# Design review: a nanobody against thymidine kinase

The starting design is a 123-residue nanobody that meets thymidine kinase with all three CDR loops.

Target: MNSSSAILTVICGPMKSGKSKELFSIIDRLNYQKIKYIIFKPKIDSRNENTISSRYYSQSNEAIIIDEQNPQEILNYIPENSLEPLTTLIDEAHFFSSELISVVKSLLSKEVNVIISGLDLDANMKTFGPMGDLLALSNKIKKLNSVCERCYNVANFSALKDSQQSFEKDNILVGNEQYIVLCRNCYLRHTQKC

Starting nanobody: QVQLVESGGGLVQAGGSLRLSCAASGSTFRYVEEGWYRQAPGKERELVAAIKRFGGTTYADSVKGRFTISRDNAKNTVYLQMNSLKPEDTAVYYCNFVVGSFIGYSAQPKSYWGKGTPVTVSS

This is the structural model for those sequences.
Amino acid sequence: MNSSSAILTVICGPMKSGKSKELFSIIDRLNYQKIKYIIFKPKIDSRNENTISSRYYSQSNEAIIIDEQNPQEILNYIPENSLEPLTTLIDEAHFFSSELISVVKSLLSKEVNVIISGLDLDANMKTFGPMGDLLALSNKIKKLNSVCERCYNVANFSALKDSQQSFEKDNILVGNEQYIVLCRNCYLRHTQKC
Amino acid sequence: QVQLVESGGGLVQAGGSLRLSCAASGSTFRYVEEGWYRQAPGKERELVAAIKRFGGTTYADSVKGRFTISRDNAKNTVYLQMNSLKPEDTAVYYCNFVVGSFIGYSAQPKSYWGKGTPVTVSS
Repeated sequence: MNSSSAILTVICGPMKSGKSKELFSIIDRLNYQKIKYIIFKPKIDSRNENTISSRYYSQSNEAIIIDEQNPQEILNYIPENSLEPLTTLIDEAHFFSSELISVVKSLLSKEVNVIISGLDLDANMKTFGPMGDLLALSNKIKKLNSVCERCYNVANFSALKDSQQSFEKDNILVGNEQYIVLCRNCYLRHTQKC
Repeated sequence: QVQLVESGGGLVQAGGSLRLSCAASGSTFRYVEEGWYRQAPGKERELVAAIKRFGGTTYADSVKGRFTISRDNAKNTVYLQMNSLKPEDTAVYYCNFVVGSFIGYSAQPKSYWGKGTPVTVSS
């Protein structure tokens, strides 16, 4: 009987689109299927507290924390000769460096299934980190939607809440601004209204 | 299932050197990181040095340039070379191994600790 090739699945969408709920549903199914799995998340705050939990676990879901600048560390957790099914889940993948792309290719070549979750677009409508290439490499895509915070239609775009003045400002250095999720029309009005 | 045995502690004069060893016994796989922590009386345990499977090292600022972590993979042993010791280095030193493990079907990094080896640096 031929075994199928390992598959890459990407779950993407804006904030508040239900990506976490989708991941929990997948984890529940893996448990019912008796498939071993490993969950990875990027280290968003590098100022750790010198405790084992702050270095290796998130406080929920027992996800393994990986330095986003060193995604190759994911391979430390993979058996060298895995003869049983293994699935990796990589949450918030948009924060990882582009080296994640080669890590994912390596996992797939080892017949390890990969599920990616993350933001597909940044606030400027450009692909976020490695997500564009990961989407192109994927076998399956689940693009989730949110609700526009202005008009309540289907929304796929994030914008900074700051209104622009009569001169457009490029907000490339602002990392902590609150975001608003908008449909395409409201996004265009929001980013061009100044 | 994994047992860690530290050695090499003791009493030393300020300016002196010690080499701590931590040997792992039992079946282990998927080593992720090995390291040393210390705890002085009345203080919280702190990371001293760590070494990752692929060779990256981390040091506490207070020991940089004086302490060196290294590993012998064949012996499952990690070392801490401590030079230019100061009285504030006085503590119980604990080794720590982090390995991959599964609880049910979920991967859980599992942390193993040694019993500790006391180091006293006299002035």

Numbering is sequential along each chain, not an antibody scheme. All structures and binding changes here are computed, not measured.

In CDR3, Y105 and A107 form backbone hydrogen bonds with Y37 on a target strand, while F102 lies against target K36 and I38. CDR2 faces a target helix, where K52 pairs with target E73, and R53 and F54 meet target N76. In CDR1, R30 and V32 touch target P79 and Y77, respectively, and E33 reaches target R55 and Y56.

## Trial 1: F102→L/S106→R

The predicted effect of F102→L/S106→R on binding is unfavorable. In the baseline, F102 covers target K36 and I38, and S106 touches target Y37. The variant cannot be placed reliably, so its contacts offer no explanation. The starting design remains the baseline.

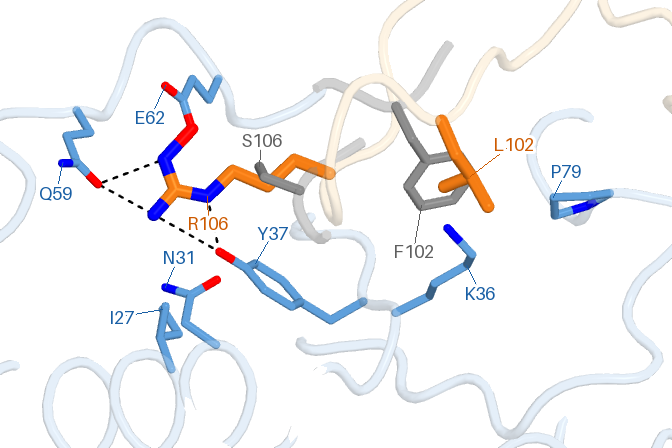
F102→L/S106→R, with old side chains gray, new ones orange and target residues, including K36, Y37 and E62, blue. The close-ups each come from a single predicted structure, whose polar contacts are dashed; the text follows the consensus of the predictions, so the two can differ.

## Trial 2: S106→Q/Q108→R

With S106→Q/Q108→R, the nanobody is expected to outperform the baseline. Q106 keeps the contact with target Y37 and adds a hydrogen bond to the backbone of target E62. Where Q108 only grazes that glutamate, R108 forms a salt bridge. Either new link could explain the gain, and both swaps carry forward.

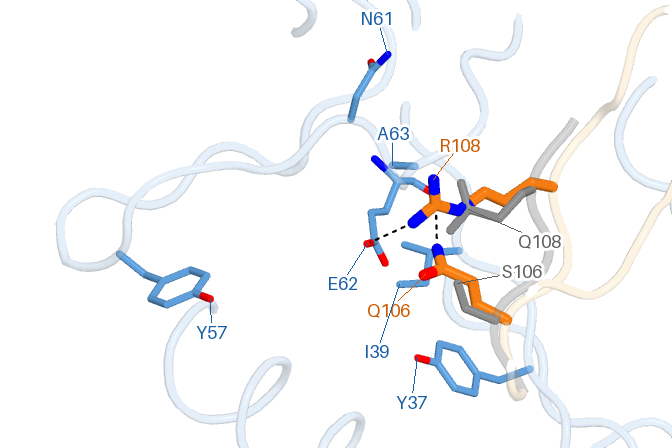
S106→Q/Q108→R with target Y37, Y57 and E62.

## Trial 3: R30→Y/R53→K

When R30→Y/R53→K enters the baseline, predicted binding improves. R30 touches target P79, whereas Y30 lies along target Y77, I78 and P79 and hydrogen-bonds to the Y77 backbone. R53 is only loosely engaged in this baseline, but K53 bonds to the backbone of target N76 and I78. Both residues plausibly supply donors for exposed carbonyls, and both are kept.

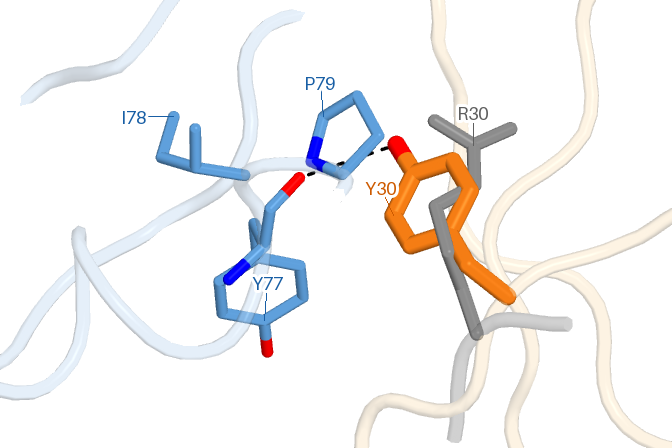
R30→Y with target Y77, I78 and P79.

## Trial 4: F102→I/Y105→D

Carrying F102→I/Y105→D, the nanobody has a far weaker modelled interaction. Baseline F102 touches target K36, and Y105 spans target K34 through Y37. Removing both rings and adding a charge may undo that packing, but the variant's placement is too uncertain to tell.

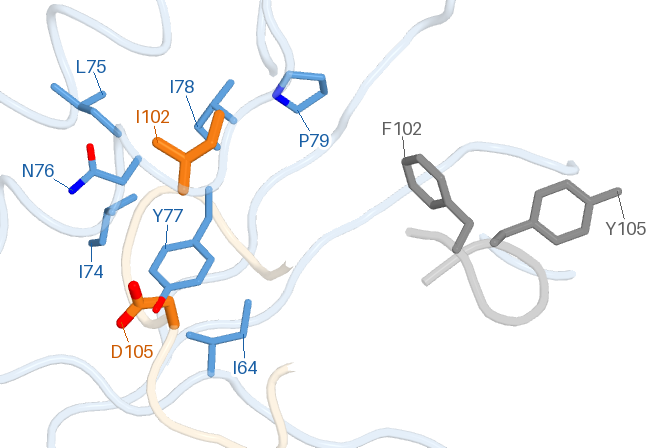
F102→I/Y105→D laid onto the earlier design's pose, with target I64, N76, Y77 and P79.

## Trial 5: F54→G

F54→G leaves the predicted hold on the target looser. F54 rests against target L75 and N76 and makes a backbone hydrogen bond to N76, while glycine keeps no stable contact. Binder Y30 also loses target I78, and V32 loses target N76, suggesting that this CDR2 side chain helps seat CDR1.

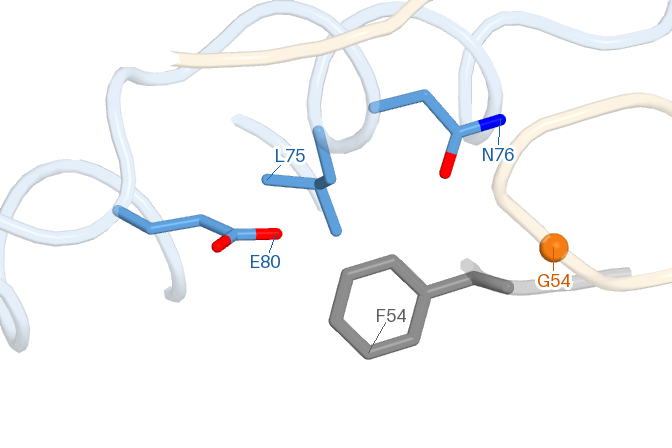
F54→G with target L75, N76 and E80.

## Trial 6: F54→L/K110→R

For F54→L/K110→R, computed affinity improves on the baseline. L54 preserves the contacts with target L75 and N76, hydrogen bond included, so a ring seems unnecessary here. Neither K110 nor R110 engages the target steadily. Binder K52 gains target N76 while Y30 loses target I78. These small differences do not clearly explain the gain, but both swaps join the baseline.

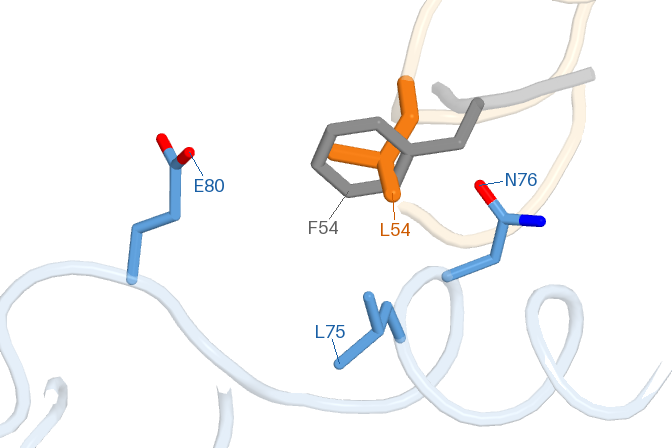
F54→L with target L75, N76 and E80.

## Trial 7: Y30→F/F102→M

Y30→F/F102→M has a strongly unfavorable predicted effect. F30 touches target Y77 but lacks the hydroxyl to bond to its backbone, and it loses target P79. M102 retains target K36. Binder F29 and R108 gain contacts, but K52 loses target N76, and L54 loses both target L75 and its bond to N76. The missing hydroxyl is a plausible cause, though not an isolated one.

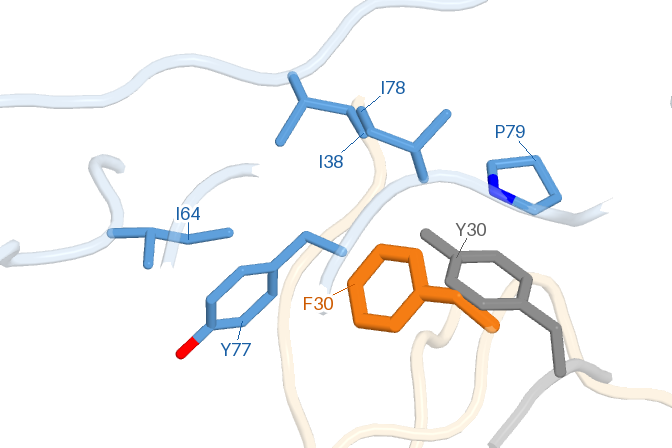
Y30→F with target Y77, I78 and P79.

## Trial 8: Y105→F/Q106→Y

Against Y105→F/Q106→Y, the baseline is expected to be much the better binder. F105 reproduces the tyrosine's contacts with target K34 through Y37. Y106 touches target Y37 and E62 but lacks the bond from Q106 to the E62 backbone. That loss may matter, although a role for the Y105 hydroxyl cannot be excluded.

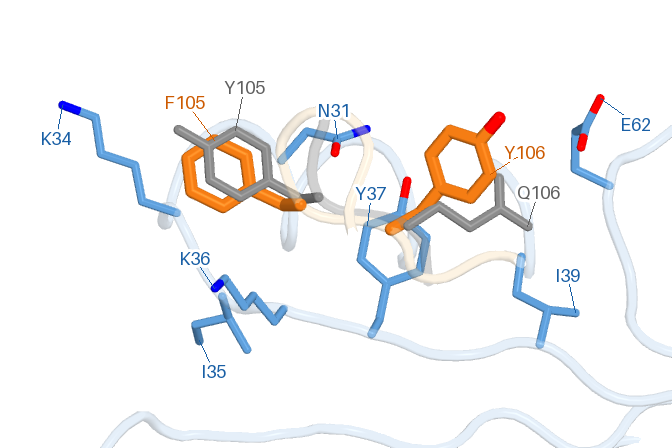
Y105→F/Q106→Y with target K34, I35, K36, Y37 and E62.

## Trial 9: P109→A

With P109→A introduced, modelled binding improves. Alanine touches target I64 and Y77 just as proline does, while binder F102 gains target P79 and R108 settles against target E62. Removing proline's backbone constraint may let CDR3 fit more closely. The swap is kept.

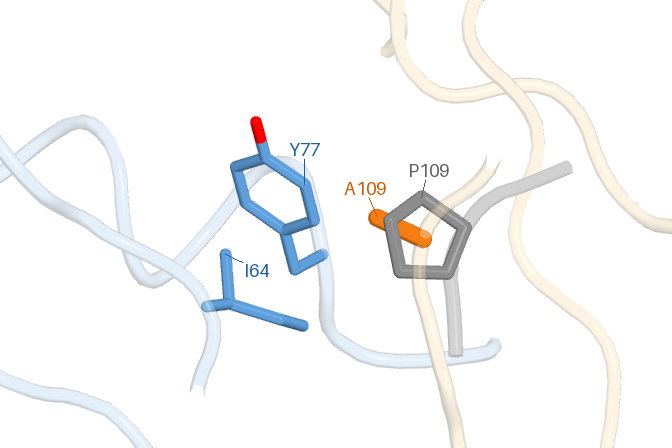
P109→A with target I64 and Y77.

## Trial 10: F102→Y/A107→G

The F102→Y/A107→G variant forms a weaker predicted interaction than the baseline. Y102 retains target K36 and P79. G107 keeps the backbone bond to target Y37 but loses alanine's contact with target I38. Glycine removes a nonpolar methyl group and adds flexibility, either of which could be costly beside a strand.

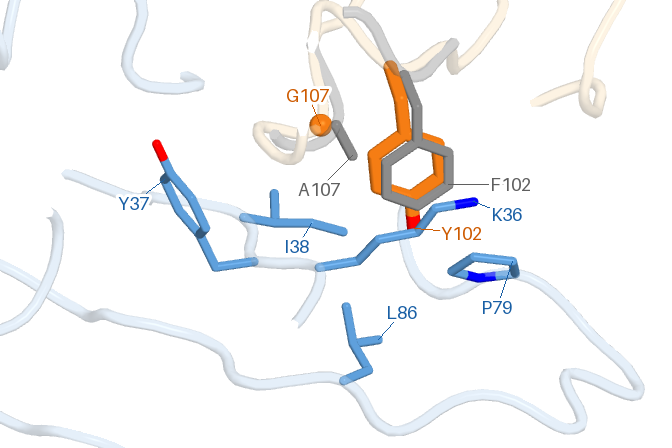
F102→Y/A107→G with target K36, Y37, I38 and P79.

## Trial 11: L54→G/Q106→K

L54→G/Q106→K loosens the computed hold. Glycine again gives up target L75 and N76. K106 touches target Y37 and E62 without glutamine's hydrogen bond. Binder K52 also loses its salt bridge to target E73, and R108 loses target E62. Trial 5 makes glycine a likely contributor, leaving lysine's share unknown.

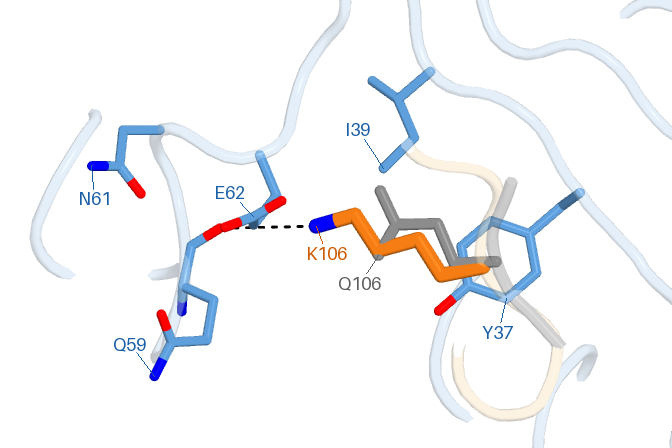
Q106→K with target Y37, N61 and E62.

## Trial 12: V98→N/R108→G

Predicted affinity declines with V98→N/R108→G. In this baseline V98 only brushes target Y77, and N98 finds no lasting partner. G108 gives up target E62 and merely grazes target I64. Binder Q106 gains target N61, but A109 loses target Y77. The contacts point toward the missing arginine without isolating it.

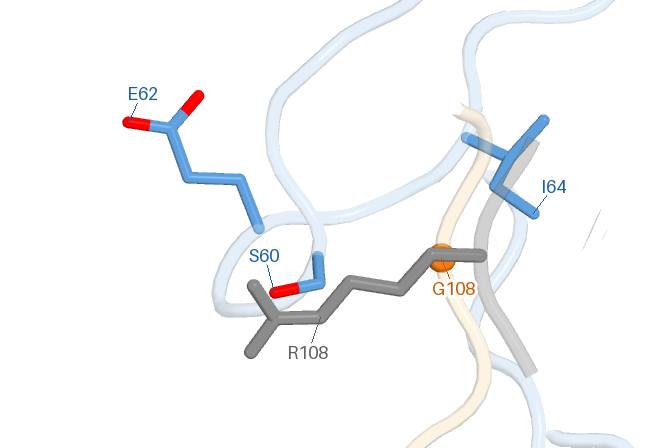
R108→G with target S60, E62 and I64.

## Trial 13: F102→Y

F102→Y alone has essentially no predicted effect on binding. The ring stays against target K36, though it loses target P79. This implicates A107→G in the decline of trial 10, which shares this baseline. F102 stays.

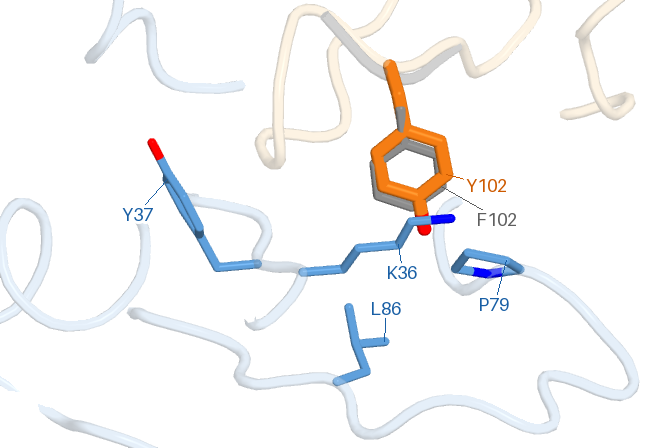
F102→Y with target K36 and P79.

## Trial 14: K52→H/K53→N

The baseline is expected to bind far better than the K52→H/K53→N variant. Histidine, shorter and mostly neutral, loses the salt bridge to target E73 and scarcely reaches target N76. N53 bonds to the N76 backbone but gives up lysine's links to target I78 and E80. The pose shifts and binder L54 leaves N76. Positive charge and reach probably suit this acidic patch.

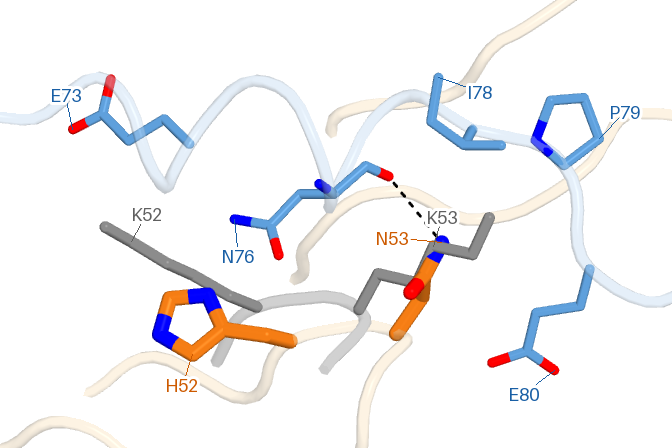
K52→H/K53→N with target E73, N76, I78 and E80.

## Trial 15: R110→T

When R110→T is introduced, predicted binding holds about steady. In this baseline R110 forms a salt bridge with target E62, and threonine makes no consistent contact. The bridge appears dispensable, perhaps because binder Q106 and R108 already engage E62. The baseline keeps R110.

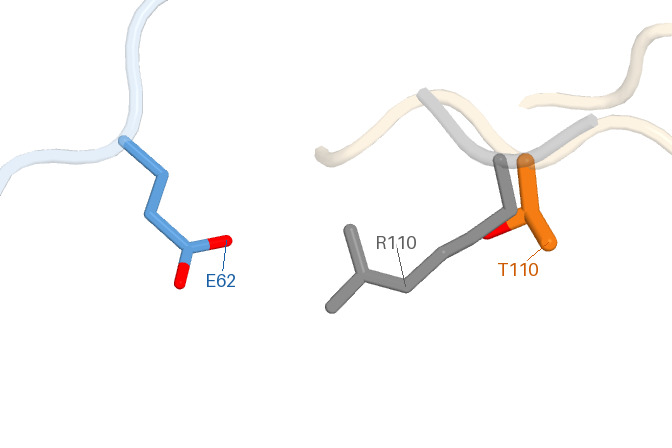
R110→T with target E62.

## Trial 16: V32→G/R108→W

Carrying V32→G/R108→W, the nanobody forms a far weaker computed interaction. G32 only skims target N76 and Y77, where valine sits closely, and W108 loses target E62. The pose shifts, and binder Y30 loses its hydrogen bond to target Y77 while A109 loses contact with that residue. Lost bulk in CDR1, lost charge in CDR3, or both could be responsible.

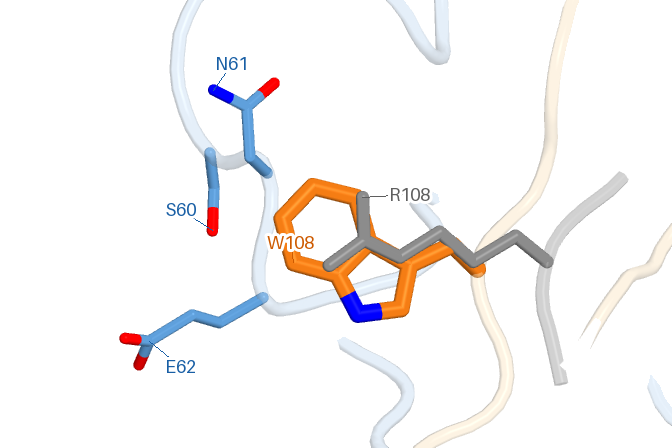
R108→W with target S60, N61 and E62.

## The resulting design

The best design comes from trial 9 and carries R30→Y/R53→K/F54→L/S106→Q/Q108→R/P109→A/K110→R. It is predicted to bind far better than the start, and its interface is modelled with confidence.

Final nanobody: QVQLVESGGGLVQAGGSLRLSCAASGSTFYYVEEGWYRQAPGKERELVAAIKKLGGTTYADSVKGRFTISRDNAKNTVYLQMNSLKPEDTAVYYCNFVVGSFIGYQARARSYWGKGTPVTVSS

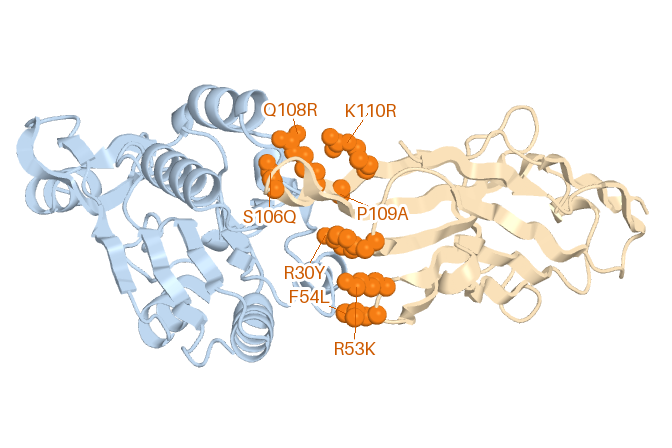
The whole final complex, with the target pale blue, the binder pale orange and side chains that differ from the start as orange spheres.

## What this target wants

Along target E73 to E80, the predictions favor hydrogen-bond donors and positive charge beside nonpolar packing. Binder Y30 and K53 bond to the target backbone, K52 pairs with target E73, and V32 and L54 sit against target N76. Leucine is large enough at position 54, but glycine is unfavorable.

Along target K34 to I38, they favor backbone pairing through binder Y105 and A107, with tyrosine's broad packing, alanine's methyl group and either phenylalanine or tyrosine at 102. Near target E62, they favor binder Q106 and R108, while R110 is optional. Alanine is preferred to proline at binder position 109.

The predictions argue most directly against glycine at binder positions 54 and 107. Paired swaps also warn against removing the hydroxyl at 30, the bulk at 32, the CDR2 lysines or the tyrosine at 105, and against replacing Q106 or R108, although their individual costs remain unresolved.